# Designing a minibinder against YdaF, substitution by substitution

YdaF is a bacterial ribosomal N-acetyltransferase. The site considered here spans strands, helices and loops, mixing aromatic and aliphatic surfaces with several acidic side chains.

Target sequence: MNWRHDDWGGDLPVVAAERVVLRPLSEGDTDSLFELFSDREVMRFWSSLPMSSRDDAVALLQEIRDHFAARRLFQWGIADRVSNQVVGTCTLLNLDYANLRAEIGFALNRRYWGTGLAREGVSALVAFAFDTLGLERIEADTDPRNERCRRLLTRLGFREEGLLRERWRVGGEVQDSLILGLLKSEWTTD

The starting minibinder, 64 residues long: SYFFFASHSERKVMAQIFVRILVKKYKAQLASGEITKEEYRRLIREFIDANYGLLPGAEKYLNV

Structure prediction before any mutation:
Amino acid sequence: MNWRHDDWGGDLPVVAAERVVLRPLSEGDTDSLFELFSDREVMRFWSSLPMSSRDDAVALLQEIRDHFAARRLFQWGIADRVSNQVVGTCTLLNLDYANLRAEIGFALNRRYWGTGLAREGVSALVAFAFDTLGLERIEADTDPRNERCRRLLTRLGFREEGLLRERWRVGGEVQDSLILGLLKSEWTTD
Amino acid sequence: SYFFFASHSERKVMAQIFVRILVKKYKAQLASGEITKEEYRRLIREFIDANYGLLPGAEKYLNV
Repeated sequence: MNWRHDDWGGDLPVVAAERVVLRPLSEGDTDSLFELFSDREVMRFWSSLPMSSRDDAVALLQEIRDHFAARRLFQWGIADRVSNQVVGTCTLLNLDYANLRAEIGFALNRRYWGTGLAREGVSALVAFAFDTLGLERIEADTDPRNERCRRLLTRLGFREEGLLRERWRVGGEVQDSLILGLLKSEWTTD
Repeated sequence: SYFFFASHSERKVMAQIFVRILVKKYKAQLASGEITKEEYRRLIREFIDANYGLLPGAEKYLNV
């Protein structure tokens, strides 16, 4: 049974929070996506260069739509609720419907770092994943040097579950994975 | 303040997306004559090498 997203049709559902809304990305978001994914500080643990042109952002938007159509990966824009400007993205990936788990990812435009907007967006996604999709476990896989991400996740109740040493060899750099997990039973206390 | 792209697993997926974007773009330029096969391979290899551990099997895109 594919019960987690049978009713979604052609677009991701909208998920409201206090200052932001999670919504489908569209062609009007191309400039925001380019600003986000062309920023070297946002993309710090990538070894490739950020996006080099807006045409790359247009092509990315099409790939996001294709992943949604195939139900492989769900990527929302985190949009400012007043201006409707996309300030970041958040993502469910590695969806495992048999085991009722998924992994989350997110990125925030550098101009909004320190504002709490990433926490609001991630919190809204976690609630949606547990309460609407019926998942029982959410995972995160971050670089242990990403201290703000670690603090954000632990404040939301994620537990650090393991350090996978030398998990990645990217661009001549060896990188670890820090695995965090959150259970639905742990979330309902918020 | 150093909040940046949070997920290694998402990074792998995005690298796979970006290599497809670049392959499509540069194959179109190869077909139009804007670049040579050598230039195509150099551009794709540069991206693959920068993301080596994220892109297993991507050397197949060098065959043109």

However plausible they look, all structures and binding outcomes here are computed, not measured.

The binder meets YdaF through an N-terminal loop (positions 1 to 7), a first helix beginning at position 8, and part of a second helix around position 50. Each step alters the current lead, which is initially the starting design. Substitutions are always in the binder.

## Step 1: Y to H at position 2, F to A at 4, S to R at 9

The binder's Y2 only grazes YdaF, while F4 rests against target V42, R44, F45, W113 and N146. Binder S9 hydrogen-bonds to target E103 and D141. Against the current lead, these substitutions are predicted to leave a far poorer binder, so the lead stays.

H2 reaches target F45 and R9 forms a salt bridge with target E103, but A4 retains only target V42. Losing the broad aromatic contact may outweigh those gains.

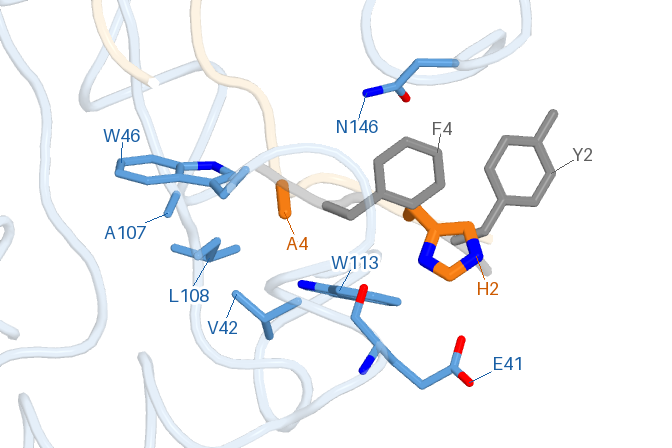
F to A at 4 and Y to H at 2 near target V42, W113 and N146, with old side chains gray, new ones orange and target residues blue. The close-ups each come from a single predicted structure, whose polar contacts are dashed; only those that persist from model to model count as bonds in the text.

## Step 2: R to K at position 11, K to L at 12, A to G at 50

Binder R11 lies against target W46 and hydrogen-bonds to the target's Q175 and F45 backbone. K12 touches target W168, and the A50 backbone bonds to target S47 and G171. With these substitutions, the predicted association seems to deteriorate, and they are dropped.

L12 and G50 preserve their predecessors' contacts, whereas K11 keeps only target Q175. Letting go of target F45 and W46 is a plausible cost, as is putting flexible glycine in a helix.

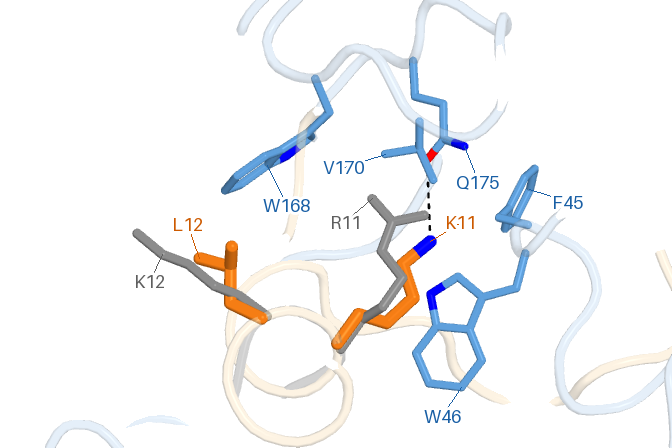
R to K at 11 and K to L at 12, with target F45, W46, W168 and Q175.

## Step 3: S to Y at position 1, R to W at 11, M to L at 14

Binder S1 hardly meets YdaF, R11 bridges target F45, W46 and Q175, and M14 nestles against target F37, W46 and L60. Should the binder carry all three substitutions, its affinity is expected to fall sharply. The lead is unchanged.

Y1 finds no stable partner, and L14 trades target L60 for M43. W11 touches target W46 and W168 but loses arginine's hydrogen bonds, suggesting that aromatic bulk may not replace a polar link here.

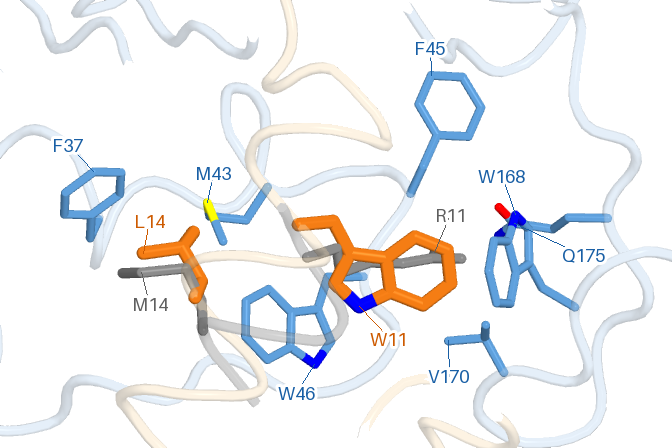
R to W at 11 and M to L at 14, among target F37, M43, W46 and W168.

## Step 4: F to M at position 4, S to R at 7, I to F at 17

In the binder's loop, F4 covers the patch around target F45 and S7 hydrogen-bonds to target E103. On the first helix, I17 meets target E63 and H67. The substituted form is predicted to grip YdaF much less tightly and is set aside.

No reliable bound arrangement emerges, so new contacts cannot be read. Arginine might be too large for the serine's space, but that is conjecture.

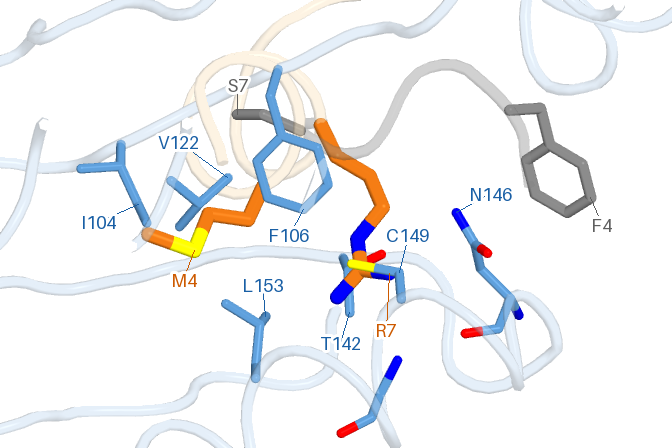
F to M at 4 and S to R at 7, laid onto the earlier pose near target I104, F106, T142 and N146.

## Step 5: F to M at position 4, S to E at 7, F to V at 18

The same loop residues change, now alongside binder F18, which leans on target W46 and M51. The predicted effect is strongly unfavorable for binding, and the starting design remains the lead.

Again the binder cannot be placed with confidence. Glutamate could be crowded at position 7, as arginine might be, but both variants also carry M4, so the cause is unresolved.

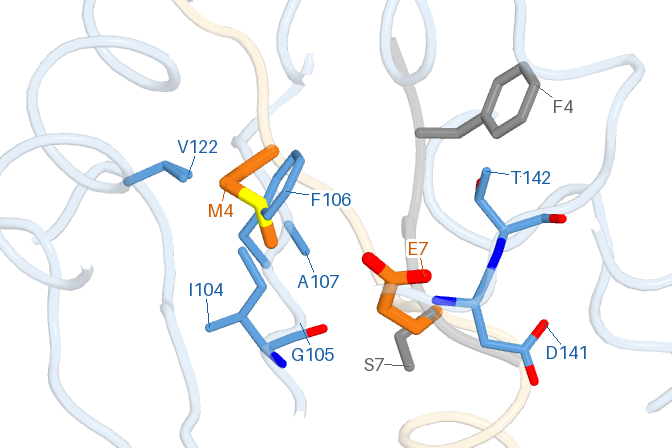
F to M at 4 and S to E at 7, laid onto the earlier pose near target F106, D141 and T142.

## Step 6: H to K at position 8, R to Q at 11, I to M at 17

Binder H8 sits among target D141, T142, D143, W168, Q175 and S177. R11 links target F45, W46 and Q175, and I17 touches target E63 and H67. On this prediction, the substitutions would make binding much stronger. All three enter the current lead.

K8 keeps the backbone bond to target D141 and hydrogen-bonds to target Q175. Q11 releases that residue but holds target F45 and W46, while M17 keeps isoleucine's partners. Lysine may suit its acidic surroundings, with neutral glutamine a comfortable neighbor, though this step cannot apportion credit.

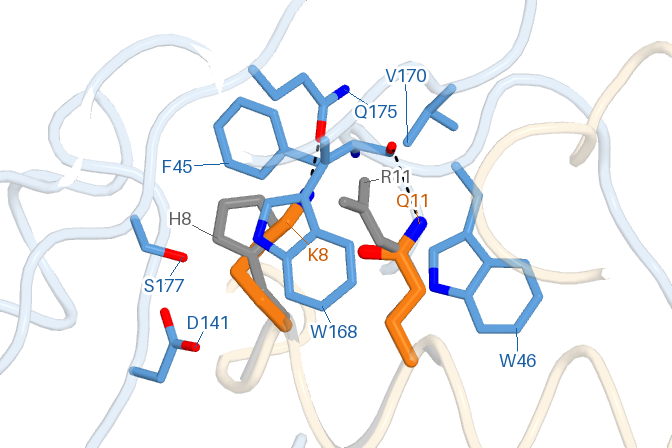
H to K at 8 and R to Q at 11, with target F45, W46, D141 and Q175.

## Step 7: S to I at position 1, Q to F at 11, L to M at 54

Binder S1 has no lasting partner, Q11 bonds to the target's F45 backbone, and L54 on the second helix covers target W168 and V170. Compared with the current lead, this variant is predicted to be a poorer binder and is not kept.

I1 merely brushes target R148, and M54 preserves leucine's contacts. F11 lies against target F45 and W46, but its ring cannot supply the hydrogen bond, a possible reason for the decline.

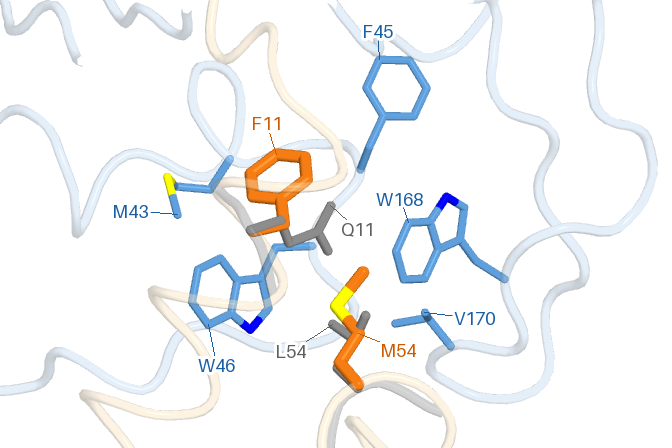
Q to F at 11 and L to M at 54, beside target F45, W46, W168 and V170.

## Step 8: Q to H at position 11

This time binder Q11, which touches target W46 and bonds to the target's F45 backbone, changes alone. With histidine there, the modelled association seems to weaken, so glutamine stays.

H11 still touches target W46 but loses the hydrogen bond. Its rigid ring probably cannot position a donor as glutamine's flexible amide does.

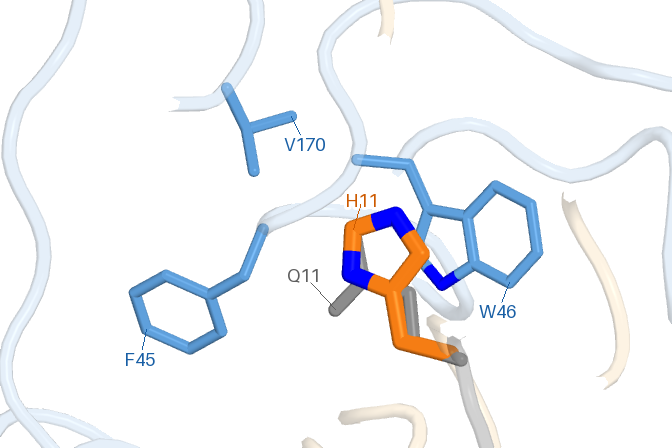
Q to H at 11, next to target F45, W46 and V170.

## Step 9: Y to E at position 2, M to S at 14, A to N at 15

In the current lead, Y2 rests on target W113 and R148, M14 on target F37 and W46, and A15 on target W46. Should the binder take these substitutions, its predicted affinity will drop steeply. They are discarded.

E2 only skims the surface, S14 loses target F37, and N15 bonds to the target's W46 backbone. The new polar contact probably cannot repay the lost hydrophobic packing.

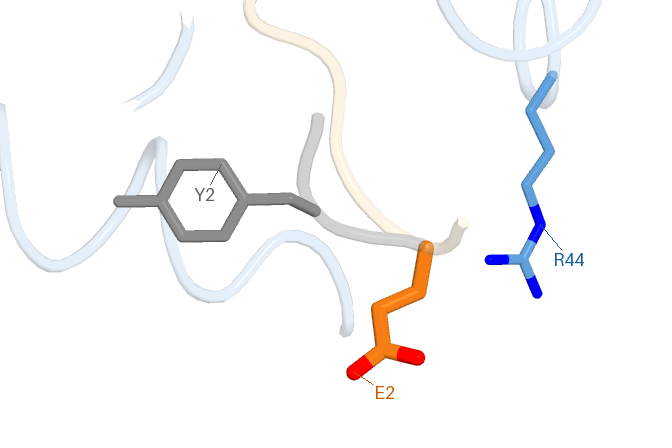
Y to E at 2 near target R44, with the old binder laid onto the new pose.

## Step 10: F to L at position 3

The lead's F3, in the N-terminal loop, now touches only target W113. The leucine form is predicted to grip YdaF more tightly and becomes the current lead.

L3 settles among target F106, L108, W113, R148 and C149, and its backbone bonds to target W113. Nearby, binder F5 gains target V42, A107 and N146. The smaller, branched side chain appears to fit this largely hydrophobic pocket better, helping to seat the loop.

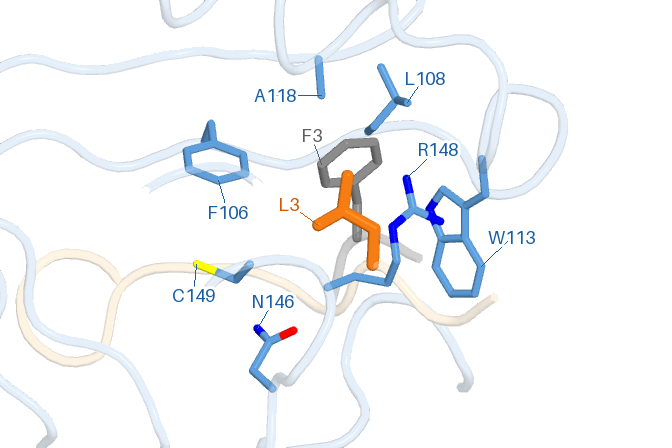
F to L at 3, among target F106, L108, W113, R148 and C149.

## Step 11: Q to R at position 11

Binder Q11 still engages the target's W46 and F45 backbone, and this substitution restores the starting residue. The computed effect is strongly unfavorable for binding, so Q11 remains.

R11 keeps both contacts and adds a bond to target Q175, so its own contacts do not explain the result. Its length and charge may be awkward beside binder K8, which also bonds to that residue. Meanwhile, binder F4 and F5 lose their backbone bonds to target N146, hinting at a disturbed loop.

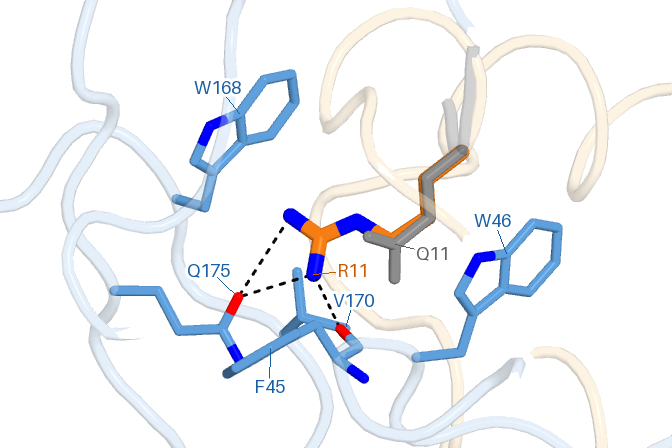
Q to R at 11, with target F45, W46, W168 and Q175.

## Step 12: A to Y at position 15

The small methyl group of binder A15 faces target W46. On this prediction, tyrosine would make binding weaker, and it is not adopted.

Y15 keeps that contact and adds hydrogen bonds to target S47 and S48, while binder F47 loses target P50. The large ring may nudge the second helix away from this target loop, costing more than the new bonds return.

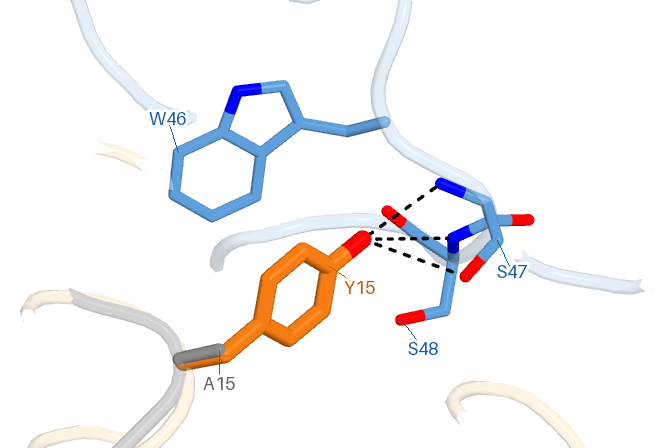
A to Y at 15, beside target W46, S47 and S48.

## Step 13: Q to R at position 11, M to R at 17, I to L at 21

Binder Q11 holds target F45 and W46. Farther along, M17 meets target E63 and H67, and I21 meets target A59, L60 and E63. Against the current lead, the trio is predicted to leave a far poorer binder and is dropped.

R17 adds hydrogen bonds to target H67 and Q75, L21 touches target D56 and A59, and R11 again reaches target Q175. Since R11 alone caused a large predicted loss, it could account for this one, leaving the other two hard to judge.

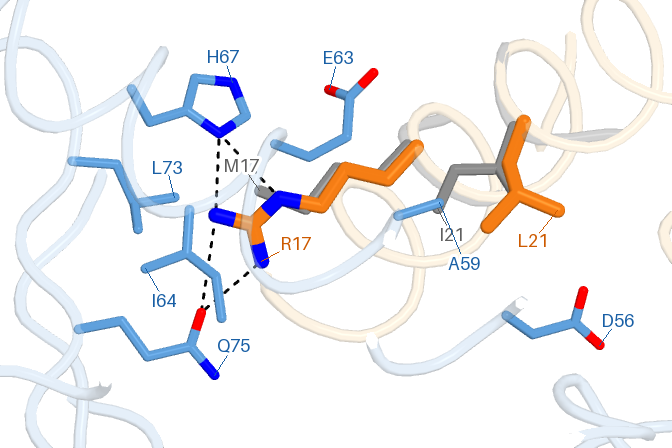
M to R at 17 and I to L at 21, with target D56, A59, E63, H67 and Q75.

## Step 14: A to T at position 15, I to V at 21, Y to D at 52

Binder A15 touches target W46, and I21 lies against target A59, L60 and E63. On the second helix, Y52 only grazes target R169, V170 and G171. With these substitutions, the predicted association seems to improve, and all three join the current lead.

T15 hydrogen-bonds to target W46, V21 fits against target D56, A59 and L60, and D52 bonds to the target's G171 backbone. Compact side chains may add polar links without crowding, though no single substitution can claim the gain.

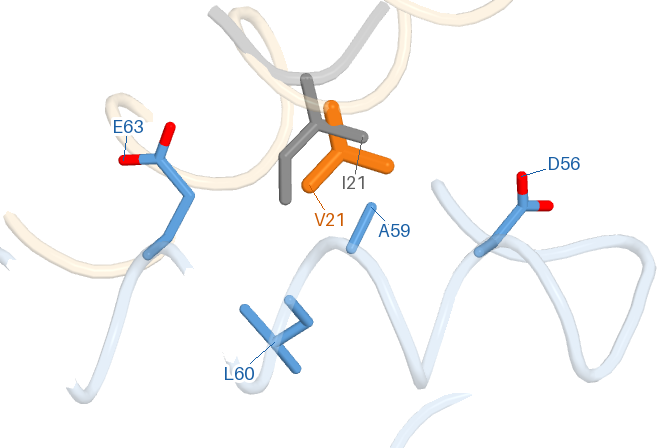
I to V at 21, facing target D56, A59, L60 and E63.

## Step 15: L to F at position 3, K to Y at 8, V to P at 13

Binder L3 fills the pocket beside target F106, K8 bonds to target D141 and Q175, and V13 touches target L73. This form is predicted to hold YdaF far less tightly, so the lead stands.

Its placement is too uncertain to assign contacts. Proline could disrupt the first helix, tyrosine removes a positive charge near acidic residues, and phenylalanine reverses an earlier predicted gain. Any of these might contribute.

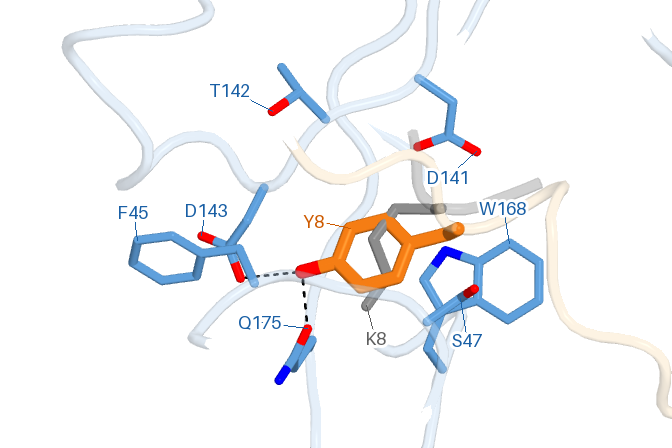
K to Y at 8, with target D141, T142, D143, W168 and Q175.

## The final design

The best design comes from step 14 and is predicted to bind far better than the start, with a confidently modelled interface. Its new residues are L3, K8, Q11, T15, M17, V21 and D52.

Final sequence: SYLFFASKSEQKVMTQMFVRVLVKKYKAQLASGEITKEEYRRLIREFIDANDGLLPGAEKYLNV

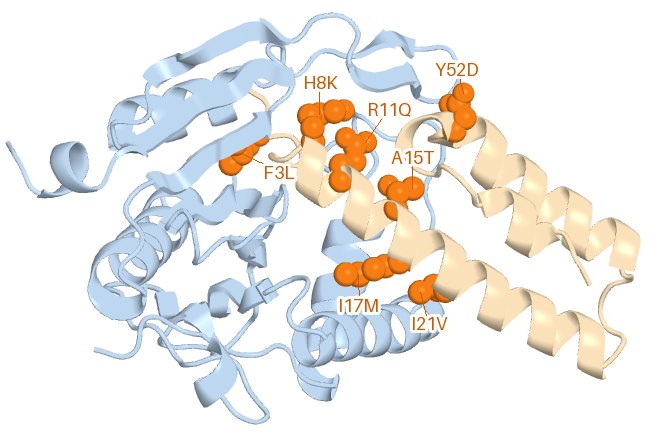
The final complex, with the target pale blue, the binder pale orange and side chains that differ from the start as orange spheres.

## What YdaF wants from a binder

In the binder's loop, the predictions favor leucine over phenylalanine at position 3, in the pocket around target F106, L108 and W113. Aromatic F4 and F5 spread across the adjoining surface, while backbone hydrogen bonds hold the loop down.

On the first helix, the clearest preference is glutamine at 11, a neutral, flexible donor to the target's F45 backbone. Lysine at 8 near target D141 and a small residue at 15 against target W46 also appear suitable. Hydrophobic residues at 14, 17, 18 and 21 gather around target L60, flanked by salt bridges from binder R20 and K25 to target E63 and D56. The second helix adds hydrogen bonds to the target's R169 and G171 backbone and sets L54 against target W168 and V170.

The predictions argue directly against arginine or histidine at 11 and tyrosine at 15. More tentatively, because these came in combinations, they discourage removing the ring at 4, large charged residues at 7, proline at 13 and serine at 14. Overall they favor side chains that fit while preserving their neighbors' contacts, even over larger ones that offer extra hydrogen bonds.